Interviewer: The target is a DUF3597 domain-containing protein from Pseudomonadota: MDVVGKLEDLAARHPEKLNWKTSIVDLLKLLDLDSSPQARKELAGELGCPPEKMGDSAQMNTWLHKAVLQKLAENGGNVPPELLH

The starting minibinder is: SKELRRELTQFIKAARRQMLINIIQVKLALVDGDPNSAAVKAARRRGKRDFKAMKKYANKLRRKLRKAGLKDELKELKDLEKEQDALFEEYIAQ

In silico complex, binder last:
Amino acid sequence: MDVVGKLEDLAARHPEKLNWKTSIVDLLKLLDLDSSPQARKELAGELGCPPEKMGDSAQMNTWLHKAVLQKLAENGGNVPPELLH
Amino acid sequence: SKELRRELTQFIKAARRQMLINIIQVKLALVDGDPNSAAVKAARRRGKRDFKAMKKYANKLRRKLRKAGLKDELKELKDLEKEQDALFEEYIAQ
């Protein structure tokens, strides 16, 4: 499955402009998933976010965005390597 | 025991992680608007397979927790299964 192509199609139809390529909040909104601070913190813990990044939401969010895209790539998605950095 | 508690914690994390990924895969397959497409059917089939594997592992872990008398951990596992059942019915089973 072309994950990036599907996300671009979904974003093109979304009534808000969501910067899903750079923002975990927008990525979760695009997927119609809970994007609240508490939900992001729980998800980061579930994906193995280092404890030193959990205390700073900007560091946590940057890590979480990459981690979600990496999990999609590992599970048969085609995610360009430049989005995993 | 500490080892069983650690096993339960890791299972909960893995179950939640895999369910999220499977939900996202179904959502992405539905983007083209055909709920009966081969892509949607394949995504749902994978989600169903993984859900069954999760339930099978949960049964094995439940037996270990019962033998050890770990009542709080049994409740935690039951709560996870309720959560996973609801997510499965909403996003995968269709």
């Amino acid at each position: 499955m072309d994950v990036v192509g599907k996300l671009e199609d979904l974003a093109a139809r979304h009534p808000e402009k969501l910067n899903w390529k750079t923002s975990i909040v927008d990525l979760l909104k695009l997927l119609d998933l809970d994007s609240s601070p508490q939900a992001r913190k729980e998800l980061a813990g579930e994906l193995g976010c280092p404890p030193e990044k959990m205390g700073d939401s900007a560091q946590m969010n940057t890590w979480l965005h990459k981690a979600v895209l990496q999990k999609l790539a590992e599970n048969g998605g085609n995610v360009p390597p430049e989005l995993l950095h | 025991s500490k080892e069983l508690r650690r096993e339960l914690t890791q299972f909960i994390k893995a179950a939640r992680r895999q369910m999220l990924i499977n939900i996202i895969q179904v959502k992405l397959a539905l983007v083209d608007g055909d709920p009966n497409s081969a892509a949607v059917k394949a995504a749902r089939r994978r989600g169903k397979r993984d859900f069954k594997a999760m339930k099978k592992y949960a049964n094995k872990l439940r037996r270990k927790l019962r033998k050890a008398g770990l009542k709080d951990e049994l409740k935690e596992l039951k709560d996870l299964e309720k959560e996973q059942d609801a997510l499965f019915e909403e996003y995968i089973a269709q």

Designer: All structures and effects of edits here are inferred from computed predictions, not measured.

Interviewer: What does V31->L, in the binder's first helix, do?

Designer: It greatly reduces predicted binding. Binder V31 rests against target K6 and L10, and its backbone hydrogen-bonds to target R13. With leucine, the binder cannot be placed reliably, perhaps because the longer side chain lacks room. The starting design remains our reference, the best so far.

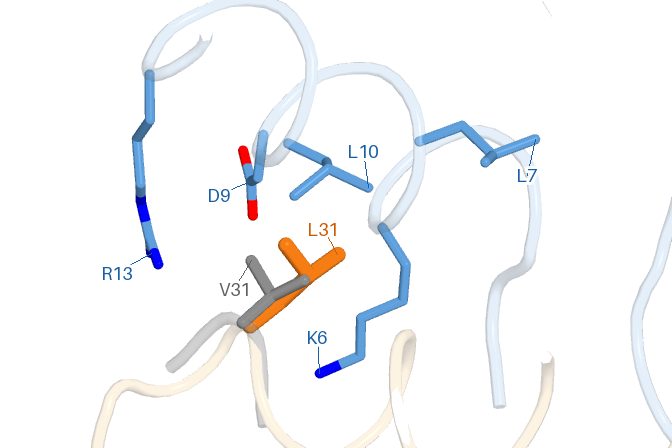
Binder edit V31->L, with the old side chain gray, the new one orange, and target K6, L10 and R13 blue. Here and below, any dashes link polar atoms that lie close in one sampled model; the description keeps to bonds found in a majority of the models.

Interviewer: And R17->V, on the same helix?

Designer: Predicted binding is greatly improved, and this design becomes the reference. The arginine hydrogen-bonds to the backbone of target E46 and lies against L47 and K71, bringing two positive charges together. Valine gives up the hydrogen bond but nestles against the same residues, while binder K27 gains contact with target L33. A compact nonpolar group probably keeps the packing without the repulsion from K71.

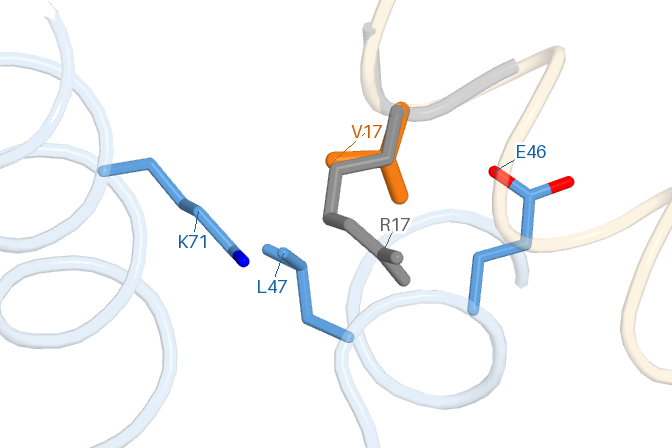
Binder edit R17->V beside target E46, L47 and K71.

Interviewer: What about I21->A together with L28->Y?

Designer: The pair sharply reduces predicted binding. In the reference, binder I21 meets target K71, L72 and N75, while binder L28 sits among target M1, V3, K6, L7 and L31. No dependable arrangement emerges for the new design. Alanine may leave a gap and tyrosine may crowd its site, but their effects cannot be separated.

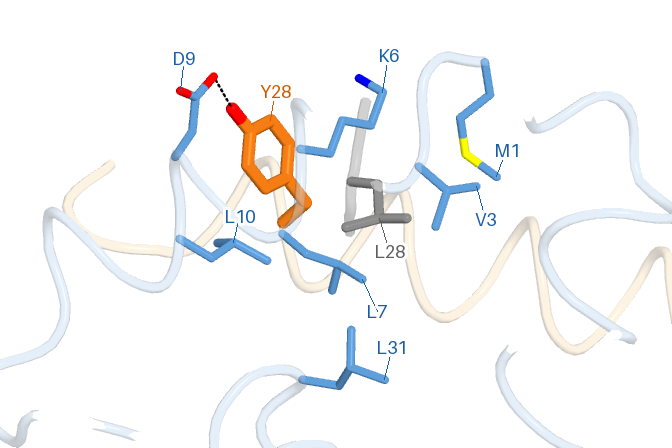
Binder edit L28->Y with target M1, V3, K6, L7 and L31.

Interviewer: Suppose the only edit is L28->Q.

Designer: Predicted binding is greatly reduced, and the binder's placement becomes uncertain. Glutamine is roughly leucine's size, so the likely trouble is a polar amide in a mostly hydrophobic patch of the target.

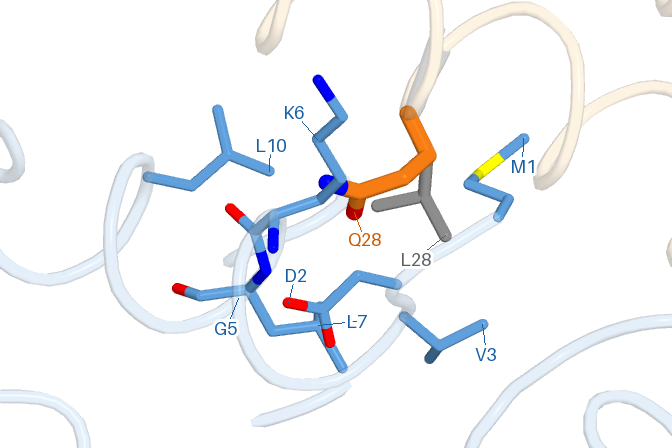
Binder edit L28->Q, overlaid on the reference pose, near target M1, V3, K6 and L7.

Interviewer: How do R16->K and L28->E fare together?

Designer: There is a large reduction in predicted binding. Binder R16 forms a salt bridge with target E46 in the reference, but the new complex is too uncertain to show whether lysine keeps it. Burying glutamate's charge in leucine's hydrophobic site is plausibly costly, though either edit could contribute.

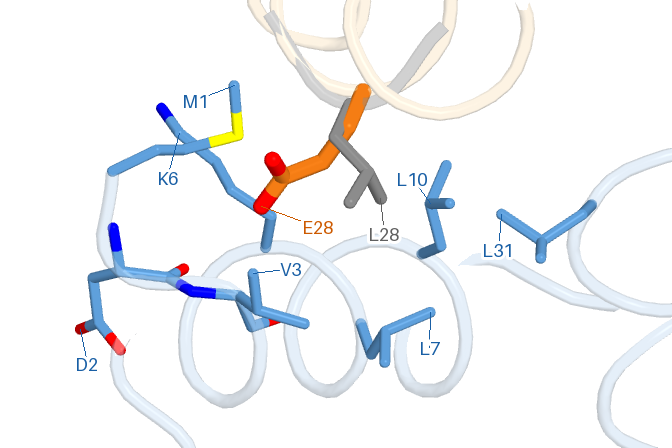
Binder edit L28->E, overlaid on the reference pose, near target M1, V3, L7 and L31.

Interviewer: What happens with A29->I, one position along?

Designer: Predicted binding is reduced. The alanine only grazes target M1, whereas isoleucine presses against it, as binder Q25 now does too. However, binder V31 loses contact with target K6, so the added bulk may shift the helix away from a better fit.

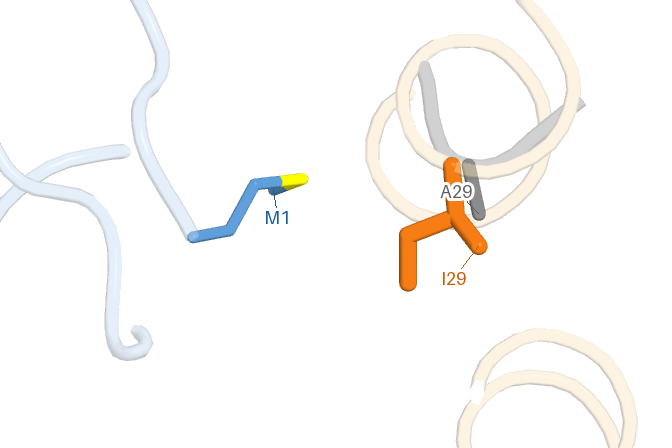
Binder edit A29->I next to target M1.

Interviewer: And I21->W?

Designer: That reduces predicted binding by a wide margin. Tryptophan reaches target V68 and keeps K71, but gives up isoleucine's contacts with L72 and N75. Its neighbours suffer too: binder V17 leaves target K71, binder I24 leaves target L72, and binder Q25 loses its hydrogen bond to the backbone of target N75. The ring seems too large to let the helix settle.

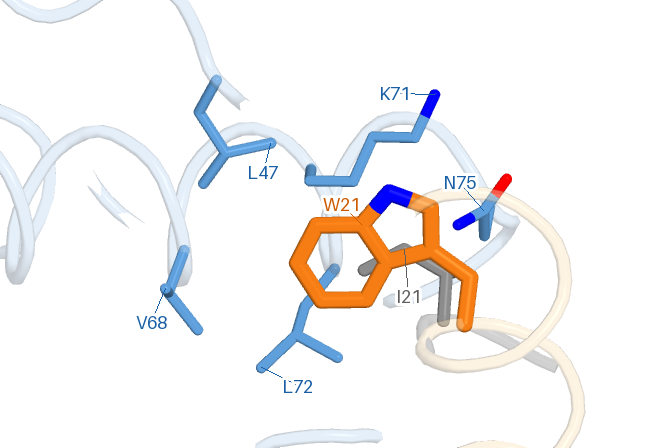
Binder edit I21->W among target V68, K71, L72 and N75.

Interviewer: What comes of combining L20->K and Q25->V?

Designer: Reduced predicted binding. Binder L20 lies against target L33 and L43, and lysine trades this for a salt bridge with target E46, which binder R16 loses. Valine at 25 drops the hydrogen bond and only brushes target M1, L72 and N75. Binder V17 and K27 also lose packing. The new charge pair apparently cannot repay these losses, though neither edit is isolated.

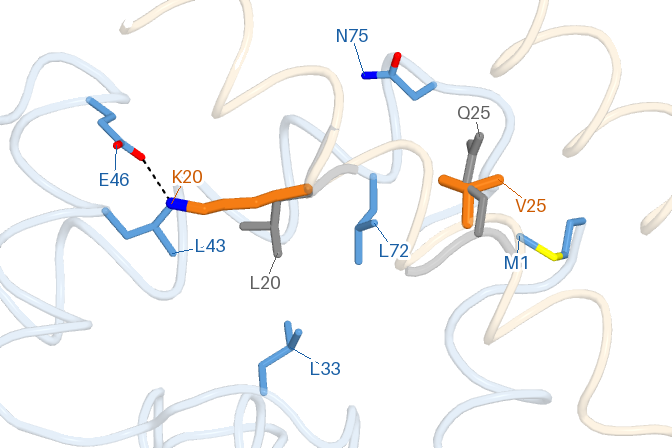
Binder edits L20->K and Q25->V with target M1, L33, L43, E46, L72 and N75.

Interviewer: How does D32->M compare with the reference?

Designer: Its predicted binding is much reduced. Binder D32 forms a salt bridge with target K6, despite sitting near the negative D9. Methionine instead leans on target D9 and R13, and the backbone hydrogen bond of binder V31 moves from target R13 to K6. The salt bridge may be what aligns this end of the helix.

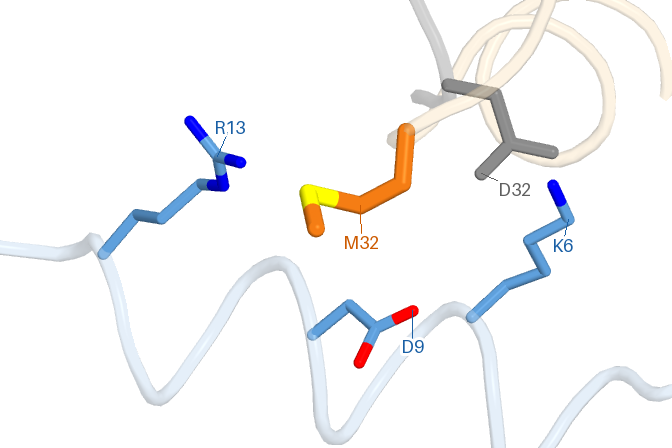
Binder edit D32->M beside target K6, D9 and R13.

Interviewer: What does L28->W do?

Designer: Predicted binding is greatly reduced, with no trustworthy placement of the binder. Tryptophan is hydrophobic, so that property alone seems insufficient. The site around target V3 and L7 probably needs leucine's size and shape as well.

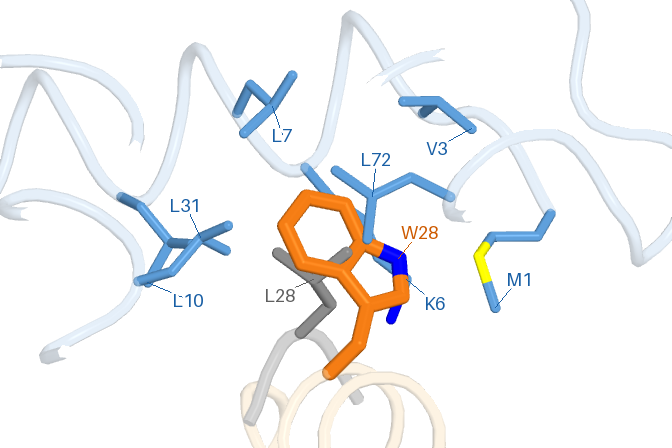
Binder edit L28->W among target M1, V3, K6, L7 and L31.

Interviewer: And two valines, Q25->V and L28->V?

Designer: Together they reduce predicted binding. Binder V28 still touches target M1 and K6 but falls short of V3, L7 and L31, while binder V25 replaces a hydrogen bond with glancing contact. Binder V17 also parts from target K71, and binder I21 from target L72. Both valines look too short, although their shares of the loss are unknown.

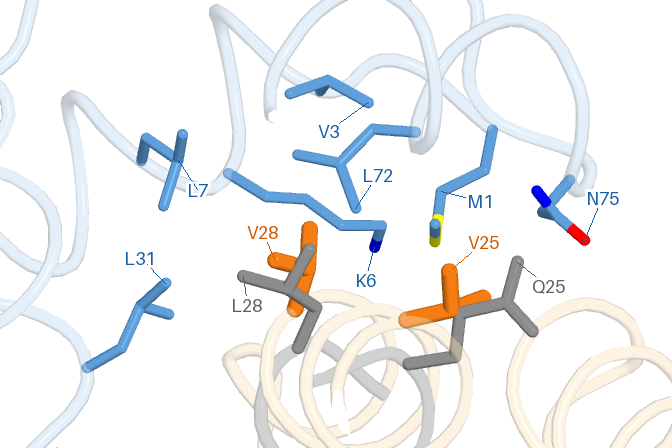
Binder edits Q25->V and L28->V with target M1, V3, K6, L7, L72 and N75.

Interviewer: What about Q25->L with R46->K, which is on the second helix?

Designer: Predicted binding is improved, and both edits join V17 in the reference. Leucine exchanges glutamine's hydrogen bond for packing against target M1, L72 and N75. Lysine at 46 touches and hydrogen-bonds to target N75, just as arginine does. The contacts suggest that leucine's added nonpolar surface helps, but no design separates the two edits.

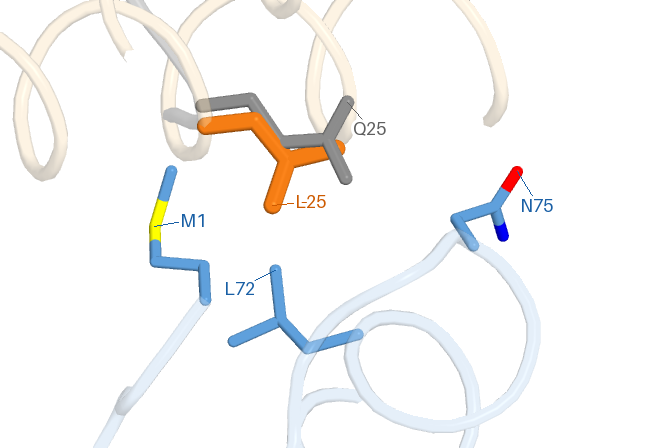
Binder edit Q25->L beside target M1, L72 and N75.

Interviewer: From there, how do A29->E and V31->Y do?

Designer: This design has reduced predicted binding. Glutamate, replacing an alanine that hardly reaches the target, contacts target M1 and forms a salt bridge with K6. Tyrosine keeps valine's contacts with target K6, D9 and L10 and hydrogen-bonds to D9. Yet the backbone hydrogen bond to target R13 disappears, and binder L28 loses target V3, which may outweigh the gains.

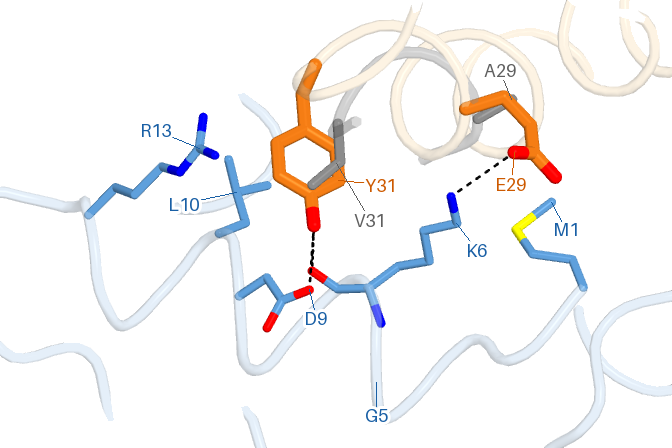
Binder edits A29->E and V31->Y with target M1, K6, D9, L10 and R13.

Interviewer: And V31->Y alone?

Designer: It also reduces predicted binding. Tyrosine lies against target D9, L10 and R13 and hydrogen-bonds to R13, but loses K6. Taken with the leucine result, this suggests that the position suits a small side chain.

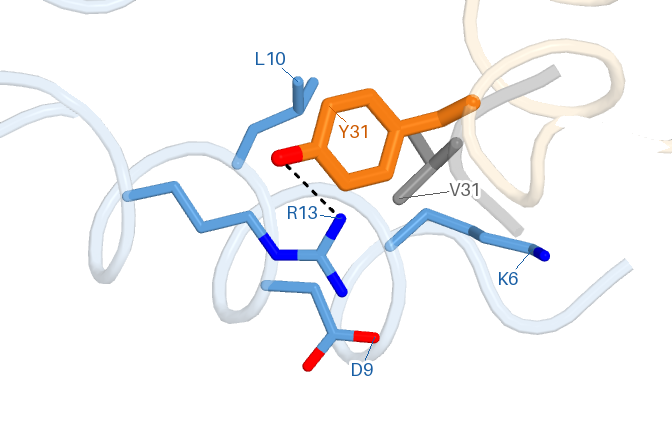
Binder edit V31->Y near target K6, D9, L10 and R13.

Interviewer: What about K13->Y, earlier in the binder's first helix?

Designer: Predicted binding is essentially unchanged, so the reference keeps lysine. Both side chains rest against target E46, which suggests that this contact does not depend on a positive charge.

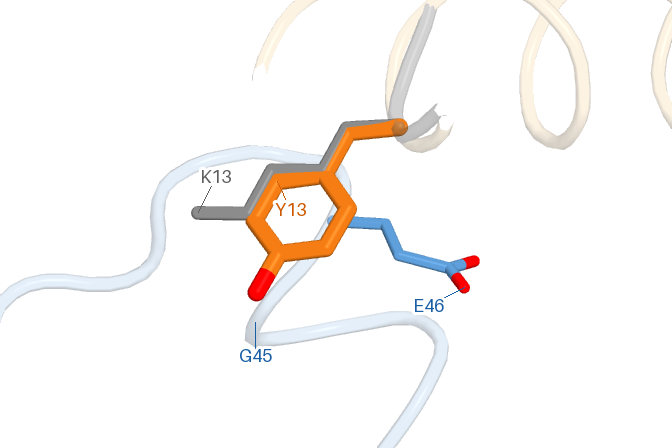
Binder edit K13->Y beside target G45 and E46.

Interviewer: How does L25->F fare?

Designer: It leaves predicted binding about the same, and leucine stays. Phenylalanine keeps the contacts with target M1, L72 and N75 and extends to G76 and G77. There appears to be room for a ring, but no clear reward for it.

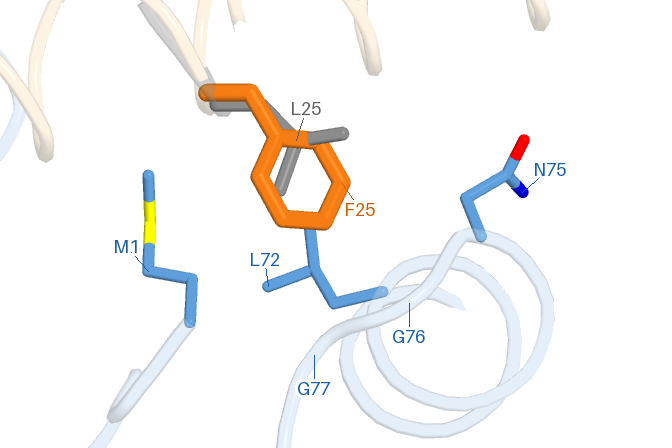
Binder edit L25->F with target M1, L72, N75, G76 and G77.

Interviewer: And K13->R?

Designer: There is no appreciable change in predicted binding, so the reference stands. Like lysine, arginine touches target E46 without forming a salt bridge, consistent with a tolerant position at the edge of the interface.

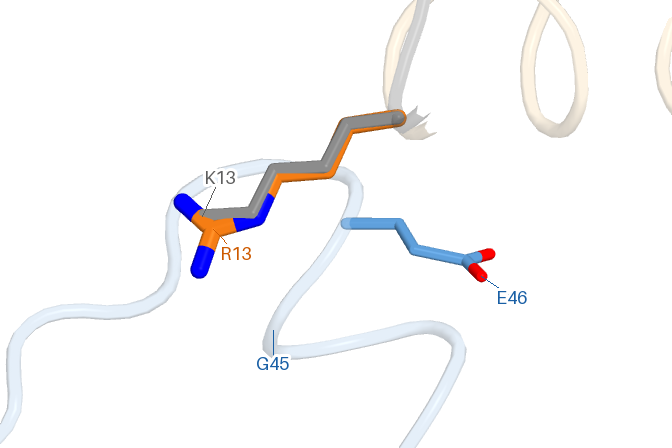
Binder edit K13->R beside target G45 and E46.

Interviewer: Which design is best overall?

Designer: The one carrying R17->V, Q25->L and R46->K, whose predicted binding is greatly improved over the start: SKELRRELTQFIKAARVQMLINIILVKLALVDGDPNSAAVKAARRKGKRDFKAMKKYANKLRRKLRKAGLKDELKELKDLEKEQDALFEEYIAQ

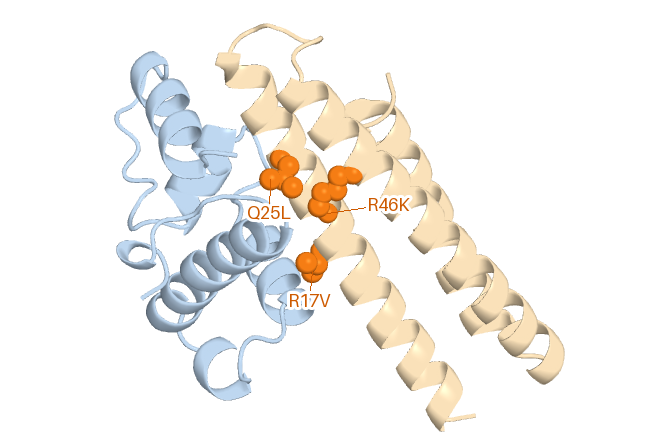
The final complex, with the target pale blue, the binder pale orange, and the side chains changed by R17->V, Q25->L and R46->K as orange spheres.

Interviewer: So what does this target want from a binder?

Designer: The predictions favor a helix with a closely fitted hydrophobic face. Binder V17, L20, I21 and I24 cover a surface that includes target L31, L33, L43, L47, K71 and L72. Binder position 25 takes leucine or phenylalanine, 28 does best with leucine reaching toward target V3 and L7, and 31 prefers valine.

Around that face, the favored design keeps polar partners. Binder R16 and D32 form salt bridges with target E46 and K6, respectively. Binder Q18 and K46 hydrogen-bond to target N75, and binder K27 to the backbone of target L31. Binder positions 18, 24 and 27 are never varied, so their roles rest on modelled contacts alone, while 13 accepts lysine, arginine or tyrosine.

On the binder, the predictions argue against arginine at 17 beside target K71, tryptophan at 21, polar or oversized residues at 28, added bulk at 29 or 31, and giving up the salt bridge at 32. They favor side chains that fit without disturbing their neighbours over those that simply add contacts.